# Nanobody substitutions against a DUF4240 domain-containing protein

The target was a DUF4240 domain-containing protein from Paenibacillaceae.

Target sequence: MYKFFWRITKYDPTNRIKGVYKNEEWTSISEVGKVFSAEKFLLEHYLETESLYVTAINLIMNENNLNTIQVVDLEKYYFDVEKAEFHSIYTDEMKSVYNSVKNGDHIPVYELKLLSQLILREKIWCKFQSREMFVHFGFDYYMYIGSVKECNDSLIKISSSGLFVESFESPYLEE

Starting nanobody, numbered sequentially along the chain: EVQLVESGGGVVQPGGSLRLSCVASRIDIIYHRMAWYRQTPGNQRDWLATITSSGNTIYADSVKGRFTVSRDNAKNTVYLQMNSLRPEDTALYYCRDGYAGYWGQGTLVTVSS

This is the structural model for those sequences.
């Protein structure tokens, strides 16, 4: 039974008023090249944030002593790497994981990293689930994690990295 | 090119209802999760609801119990039924495909007393 629930995102909660986020910020890799707050959004900025999200998942997995996690509610689209914008960030390993992953698979941490990157880039959708924890993804670069453990050491590292940790139940628990 | 076209917006009194439609073309949405958003001037688009390819629905707290998302795959269409409308629901409403990230022009909903 999960006891702790978080929303872990790049969005500073002090910029939220009555549930509405007020700052102009990017929400998708598809916005690379656009201007936000007078600064051009670059691919390197995107990749830095993506790495923080993936690291957050790994930290909480490690604190729960997990080496594998189950893929559930998998939604695959046709994805042609050769036609993708920024095709150089889609490695042969990512394409292999994309093609081989099936709903219900138990995957190791290494494949979870690759699959998380694909999810955050909106090329595939799924949840990660185990008895100990879950990871859910929403639109607009939102991530929700639940855990049986409080994971204080992980939360400190996540917060120090520049992400915001809020106590928040995943809206995807009601599926 | 892929297009999402929202319709069904209009002017309604507080407590009223509206049904929005989002028709997709040049993309078959049967296998895609779809979402509804709204936007007020000067703010980011605000996520409201998601419907998965299998028909499961997820709602933001601000609309839970008042809004219902549904899909008709034969018509390549997603709907948002909005009940118990409030002045703060006044916004431009968009749908979004979870694969391509396309947005339409939106449909305006005005809730005025």
């Amino acid at each position: 039974m999960y006891k702790f629930f978080w929303r872990i995102t790049k969005y500073d909660p002090t910029n939220r008023i009555k549930g509405v986020y007020k700052n102009e910020e990017w929400t998708s890799i598809s916005e690379v090249g656009k201007v936000f707050s007078a600064e051009k959004f670059l691919l390197e900025h995107y990749l830095e944030t993506e790495s923080l999200y993936v690291t957050a998942i790994n930290l909480i997995m490690n604190e729960n002593n997990l080496n594998t996690i189950q893929v559930v509610d998998l939604e695959k689209y046709y994805f042609d790497v050769e036609k993708a914008e920024f095709h150089s960030i889609y490695t042969d390993e990512m394409k292999s994981v994309y093609n081989s992953v099936k709903n219900g698979d138990h995957i190791p941490v290494y494949e979870l990293k690759l699959l998380s990157q694909l999810i955050l880039r909106e090329k595939i959708w799924c949840k990660f689930q185990s008895r100990e924890m879950f990871v859910h993804f929403g639109f607009d670069y939102y991530m929700y994690i639940g855990s049986v453990k409080e994971c204080n050491d992980s939360l400190i590292k996540i917060s120090s990295s520049g992400l915001f940790v809020e106590s928040f139940e995943s809206p995807y628990l009601e599926e | 090119e892929v297009q999402l076209v929202e319709s069904g917006g209009g002017v309604v009194q507080p407590g009223g209802s509206l049904r929005l439609s989002c028709v997709a073309s040049r993309i078959d949405i049967i296998y895609h999760r779809m979402a509804w958003y709204r936007q007020t001037p000067g703010n980011q688009r605000d996520w409201l609801a998601t419907i998965t390819s299998s028909g499961n629905t997820i709602y933001a707290d601000s609309v839970k119990g008042r809004f219902t998302v549904s899909r008709d795959n034969a018509k390549n269409t997603v709907y948002l039924q909005m009940n118990s409308l409030r002045p703060e629901d006044t916004a431009l409403y968009y749908c979004r495909d979870g694969y391509a990230g396309y947005w339409g022009q939106g449909t305006l909903v005005t809730v005025s007393s």

Every structure and binding effect described here is a computational prediction rather than a measurement.

## 1. Binder positions 33 and 99

With p.Arg33Tyr and p.Tyr99Ala, predicted binding was much weaker than for the starting design. CDR1's Arg33 had formed a salt bridge with target Glu75 and lain against Trp125 and Phe139, while CDR3's Tyr99 had rested on target Tyr77. The variant could not be placed reliably, and either loss could have been responsible.

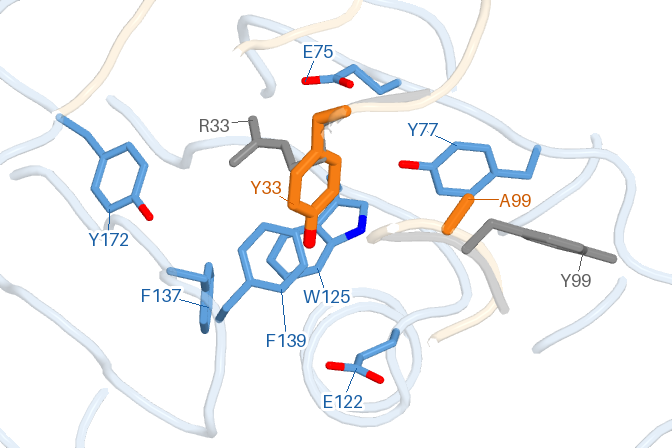
p.Arg33Tyr and p.Tyr99Ala laid onto the earlier pose near target Glu75, Tyr77 and Phe139, with old side chains gray, new ones orange and target residues blue. Each close-up shows one of several predicted models, with close polar atoms joined by dashes; the text goes by what most predictions agree on, which may be fewer bonds.

## 2. Binder positions 31 and 96

The pair p.Tyr31Glu and p.Arg96Gly scored far below the start. CDR1's Tyr31 had only grazed target Glu75 and Tyr77, but CDR3's Arg96 had paired with target Glu122 and contacted Phe139. No dependable pose emerged, perhaps because both substitutions made the binder more negative opposite acidic residues.

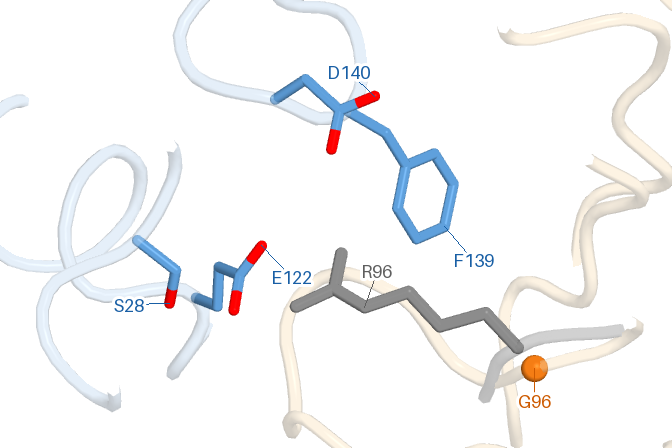
p.Arg96Gly laid onto the earlier pose near target Glu122, Phe139 and Asp140.

## 3. Binder position 33

On its own, p.Arg33Asp greatly reduced predicted binding. The binding mode became uncertain. Aspartate probably faced repulsion from target Glu75 and lacked the reach with which arginine had covered Trp125 and Phe139.

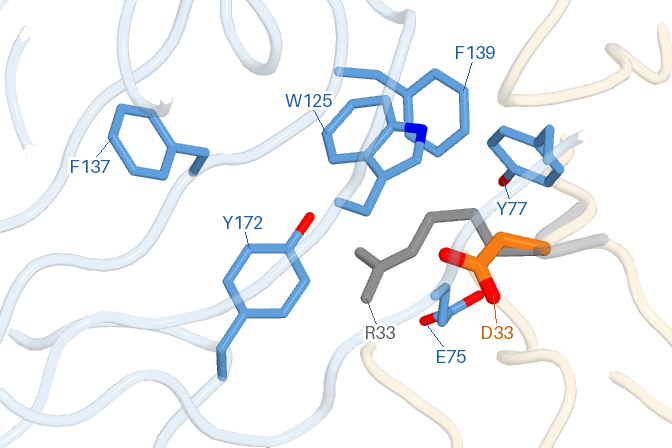
p.Arg33Asp laid onto the earlier pose near target Glu75, Trp125 and Phe139.

## 4. Binder position 98

The CDR3 substitution p.Gly98Thr was far inferior by the score. Glycine's backbone had hydrogen-bonded to target Trp125, whereas the threonine variant found no convincing placement. A side chain may have crowded the site or restricted the loop's shape.

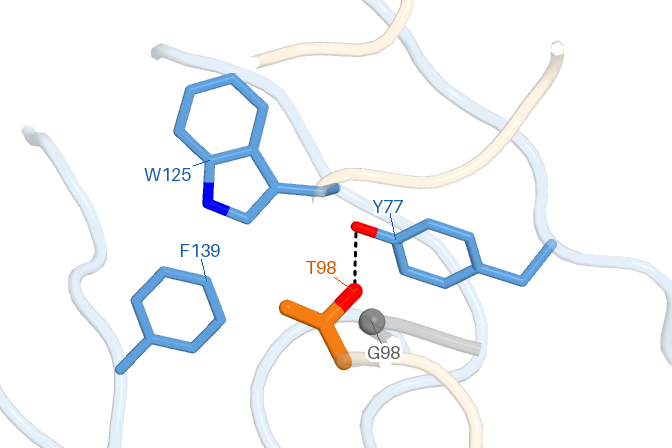
p.Gly98Thr with target Tyr77, Trp125 and Phe139.

## 5. Binder positions 58 and 98

Predicted binding was much weaker with p.Ile58His and p.Gly98Ile. CDR2's Ile58 had lain against target Pro171 and Tyr172, but the new contacts could not be assigned with confidence. Given step 4, losing the glycine may have been enough.

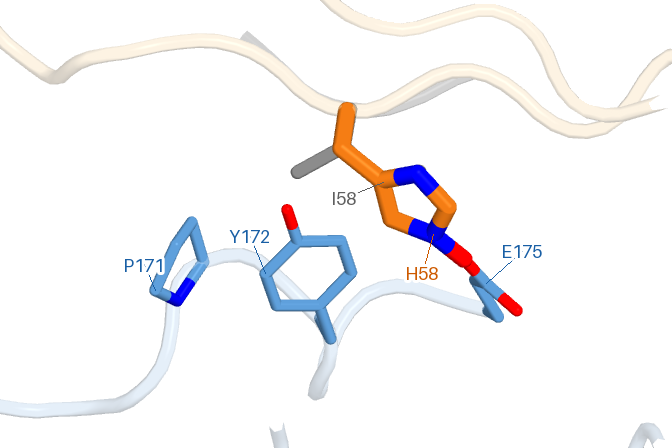
p.Ile58His with target Pro171, Tyr172 and Glu175.

## 6. Binder positions 31 and 56

Together, p.Tyr31Asn and p.Asn56Lys greatly improved predicted binding and were carried forward. Binder residue 31 stayed peripheral. In CDR2, Asn56 had contacted target Glu175, while Lys56 only brushed Pro171, Tyr172 and Leu173. These contacts did not explain the gain, although positive charge may have suited the acidic surroundings.

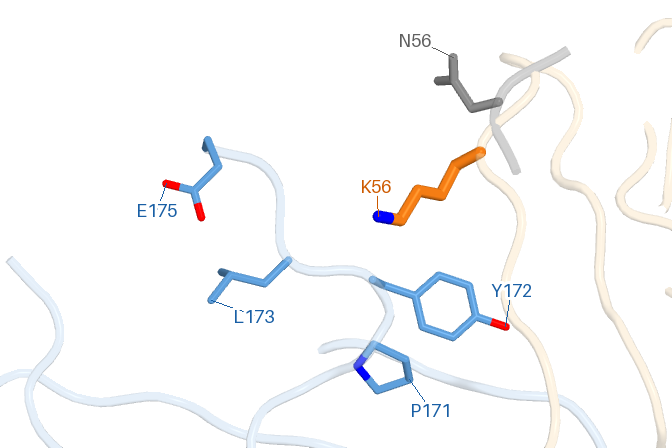
p.Asn56Lys with target Pro171, Tyr172, Leu173 and Glu175.

## 7. Binder positions 34 and 35

Combining p.Met34Val and p.Ala35Val scored far below the best design so far. In CDR1, Met34 had scarcely reached target Phe139, and Ala35 had sat directly against it. The variant had no reliable pose. Valine may have been too bulky beside the ring, or the methionine may have supported the fold.

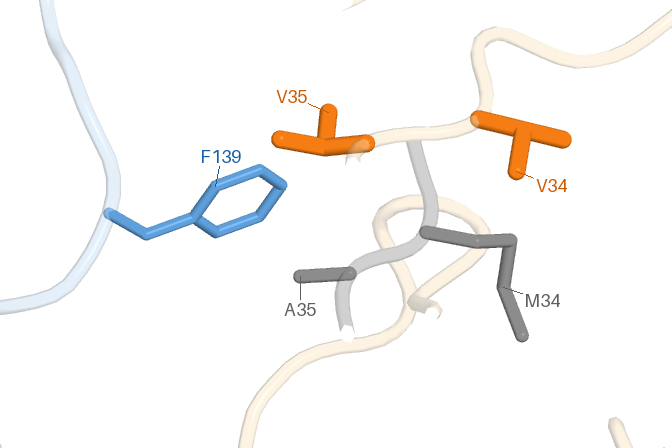
p.Ala35Val and p.Met34Val with target Phe139.

## 8. Binder positions 31 and 98

The reversion p.Asn31Tyr, together with p.Gly98Ser, left predicted binding much weaker. Binder residue 31 remained marginal. Ser98 hydrogen-bonded to target Tyr77 and contacted Phe139, which glycine had only skimmed, but binder His32 lost its contact with Tyr77. Even a small side chain may have disturbed the fit, though the reversion could also have contributed.

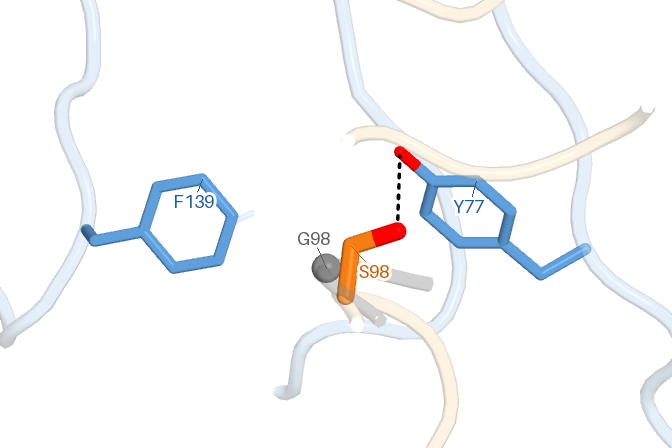
p.Gly98Ser with target Tyr77 and Phe139.

## 9. Binder position 98

Predicted binding was sharply reduced by p.Gly98Arg. Arginine reached the backbone of target Ile119 and lay against Glu122, Trp125 and Phe139, but the pose shifted. Binder Arg33 gained salt bridges yet lost its backbone hydrogen bond to target Glu75, and binder Arg96 left Phe139. Filling this space apparently displaced more useful interactions.

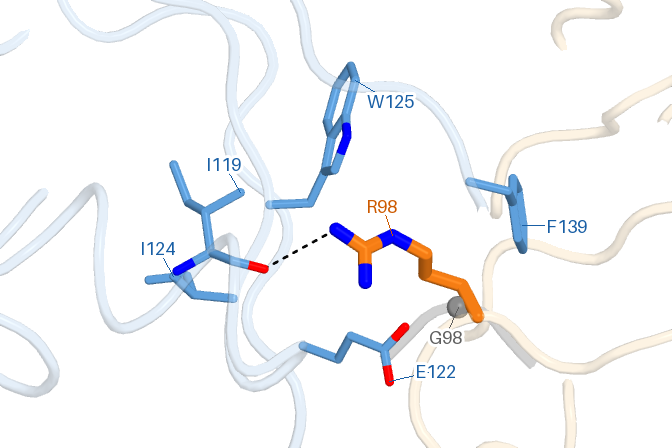
p.Gly98Arg with target Ile119, Glu122, Trp125 and Phe139.

## 10. Binder position 96

The single substitution p.Arg96Ile was far inferior by the score. Arginine had bridged to target Glu122 and Asp140 while touching Phe139, and without it the pose was uncertain. Isoleucine could offer a nonpolar surface but no charge, suggesting that the salt bridges mattered.

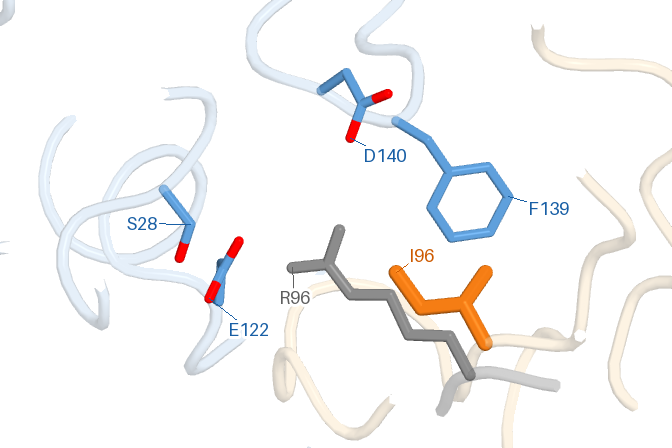
p.Arg96Ile with target Glu122, Phe139 and Asp140.

## 11. Binder position 99

With p.Tyr99Gln, predicted binding was much stronger, and the variant became the best design so far. Glutamine kept the contact with target Tyr77 and the hydrogen bond to Tyr78's backbone, but dropped tyrosine's contact with Lys123. Elsewhere, binder Lys56 gained a salt bridge with target Asp73, despite approaching positively charged Lys127. The slimmer side chain may have let the binder settle better.

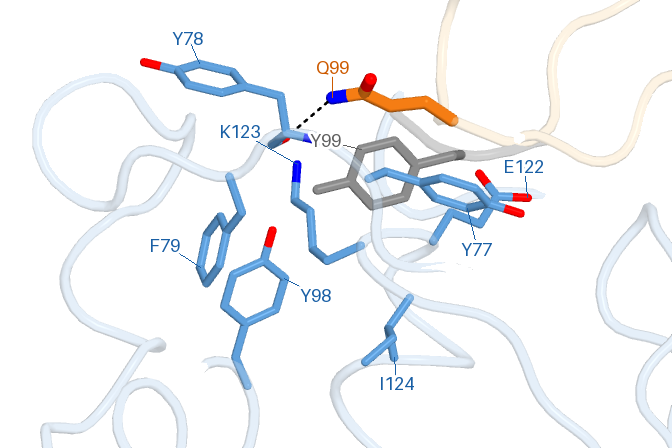
p.Tyr99Gln with target Tyr77, Tyr78, Glu122 and Lys123.

## 12. Binder positions 53 and 100

The variant carrying p.Ser53Ile and p.Ala100Gln scored far below the best design so far. In CDR2, isoleucine kept the backbone hydrogen bond to target Glu75 and reached Tyr77, but could not replace the bond from serine's hydroxyl. In CDR3, Gln100 lost alanine's contact with target Glu122. Binder Arg33 also loosened its hold on Glu75, so disruption there was a plausible cause.

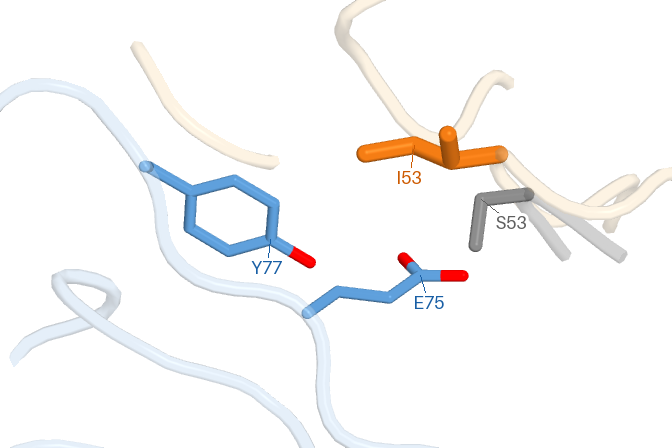
p.Ser53Ile with target Glu75 and Tyr77.

## 13. Binder positions 32, 53 and 100

Predicted binding was greatly reduced with p.His32Lys, p.Ser53Arg and p.Ala100Ile. Lys32 gave up histidine's close contact with target Tyr77. Arg53 traded serine's bonds to target Glu75 for contacts with Asp73 and the Leu74 backbone, and Ile100 made no lasting contact. Added positive charge apparently could not make up for the lost fit.

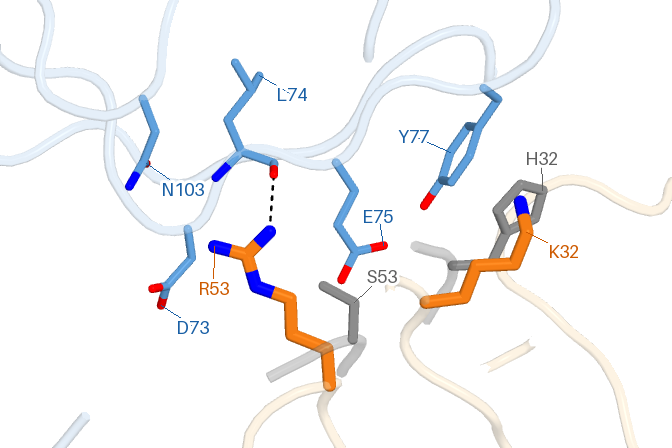
p.Ser53Arg and p.His32Lys with target Asp73, Leu74, Glu75 and Tyr77.

## 14. Binder positions 57, 58 and 101

The set p.Thr57Lys, p.Ile58Ser and p.Gly101Met was superior by the score and was carried forward. Ser58 replaced isoleucine's nonpolar contact with target Pro171 by a hydrogen bond to its backbone, and still touched Tyr172. Binder Trp47 now met Pro171, and binder Thr50 hydrogen-bonded to Tyr172. Neither Lys57 nor Met101 engaged the target steadily, making serine the likeliest contributor, though it was not tested alone.

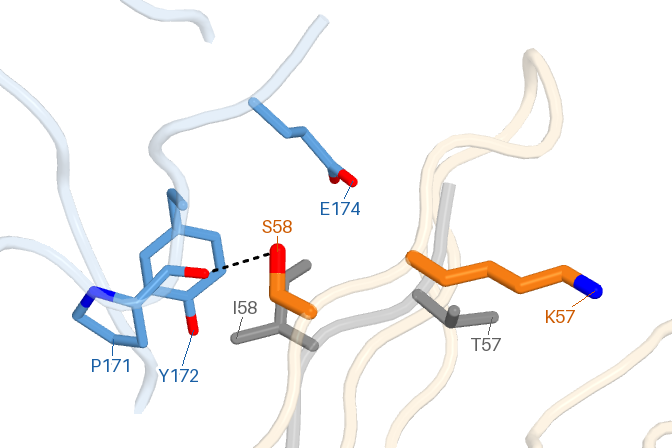
p.Ile58Ser and p.Thr57Lys with target Pro171, Tyr172 and Glu174.

## 15. Binder positions 33, 52 and 100

Predicted binding became much weaker with p.Arg33Gly, p.Thr52Ile and p.Ala100Asp. Gly33 retained only the backbone hydrogen bond to target Glu75, losing arginine's contacts with Trp125, Phe137 and Phe139. Ile52 kept threonine's contact with target Trp125 and added Asp73, while Asp100 lost alanine's contact with Phe139. Less cover over the aromatic residues probably outweighed the additions.

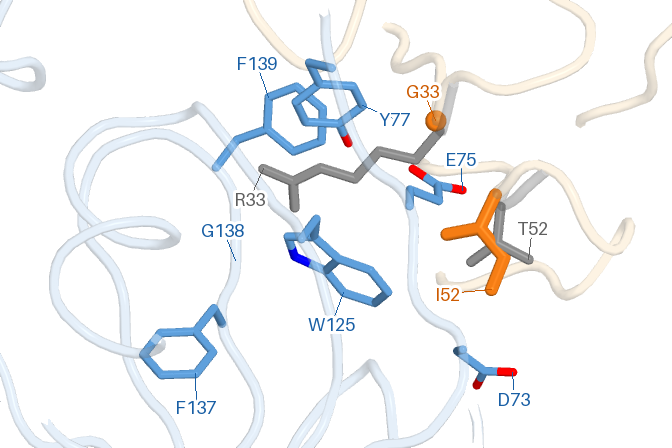
p.Arg33Gly and p.Thr52Ile with target Asp73, Glu75, Trp125 and Phe139.

## 16. Binder positions 57, 96 and 97

Together, p.Lys57Arg, p.Arg96Ile and p.Asp97Glu scored below the best design so far. Binder residue 57 still had no steady contact, and residue 97 remained at the fringe of target Phe139. Ile96 touched Phe139 but lost the salt bridge to Asp140. Binder Arg45 picked up that partner, which may explain why the setback was milder than in step 10.

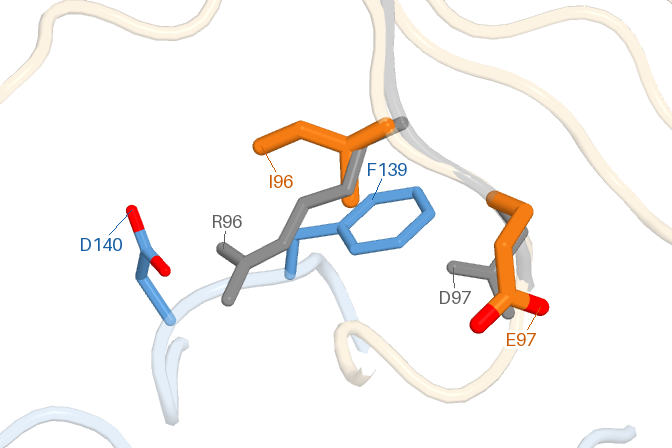
p.Arg96Ile and p.Asp97Glu with target Phe139 and Asp140.

## 17. Binder positions 56 and 98

The pair p.Lys56Ser and p.Gly98Tyr was far inferior by the score. Ser56 touched target Glu175 in place of lysine's salt bridge to Asp73. Tyr98 contacted target Tyr77, Glu122, Trp125 and Phe139 far more closely than glycine could, yet binder Thr52 lost Trp125 and binder Thr50 lost its bond to Tyr172. Both crowding and the missing charge may have contributed.

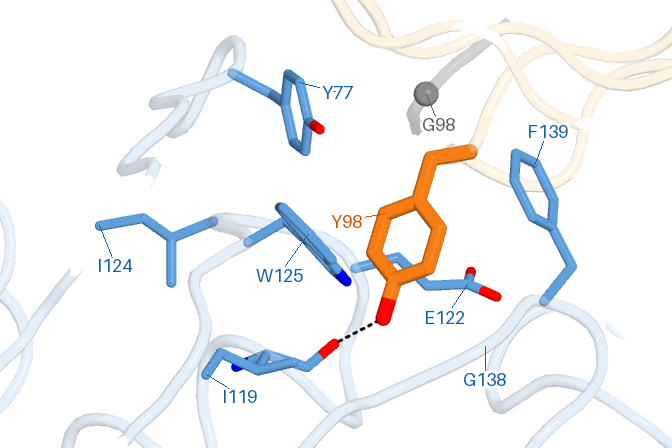
p.Gly98Tyr with target Tyr77, Glu122, Trp125 and Phe139.

## The final design and what the target wants

The best design came from step 14 and carried p.Tyr31Asn, p.Asn56Lys, p.Thr57Lys, p.Ile58Ser, p.Tyr99Gln and p.Gly101Met. Its predicted binding was much stronger than the start's, with a confidently modelled interface.

Final nanobody: EVQLVESGGGVVQPGGSLRLSCVASRIDIINHRMAWYRQTPGNQRDWLATITSSGKKSYADSVKGRFTVSRDNAKNTVYLQMNSLRPEDTALYYCRDGQAMYWGQGTLVTVSS

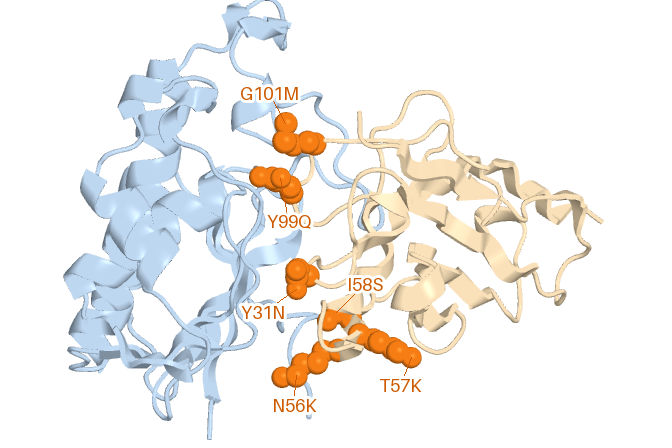
The final complex, with the target pale blue, the binder pale orange and side chains differing from the start as orange spheres.

The predictions favored a close fit around the target's strand residue Phe139 and its acidic and aromatic neighbors. Binder Arg33 spanned target Glu75, Trp125 and Phe139, while binder Arg96 and framework Tyr37 each engaged both Phe139 and Asp140. Small residues at binder positions 35 and 100 sat against that same ring.

Along the target's loops, the predictions favored polar side chains: binder Ser53 at Glu75, Lys56 at Asp73, Ser58 and Thr50 at Pro171 and Tyr172, and His32 and Gln99 at Tyr77. Of these, only the glutamine's benefit was isolated.

They argued against removing either arginine, placing acid at binder position 33 and, less certainly, enlarging positions 35, 53 or 100. Most consistently, they favored glycine at binder position 98: every variant with a side chain there scored far lower, even when it added contacts.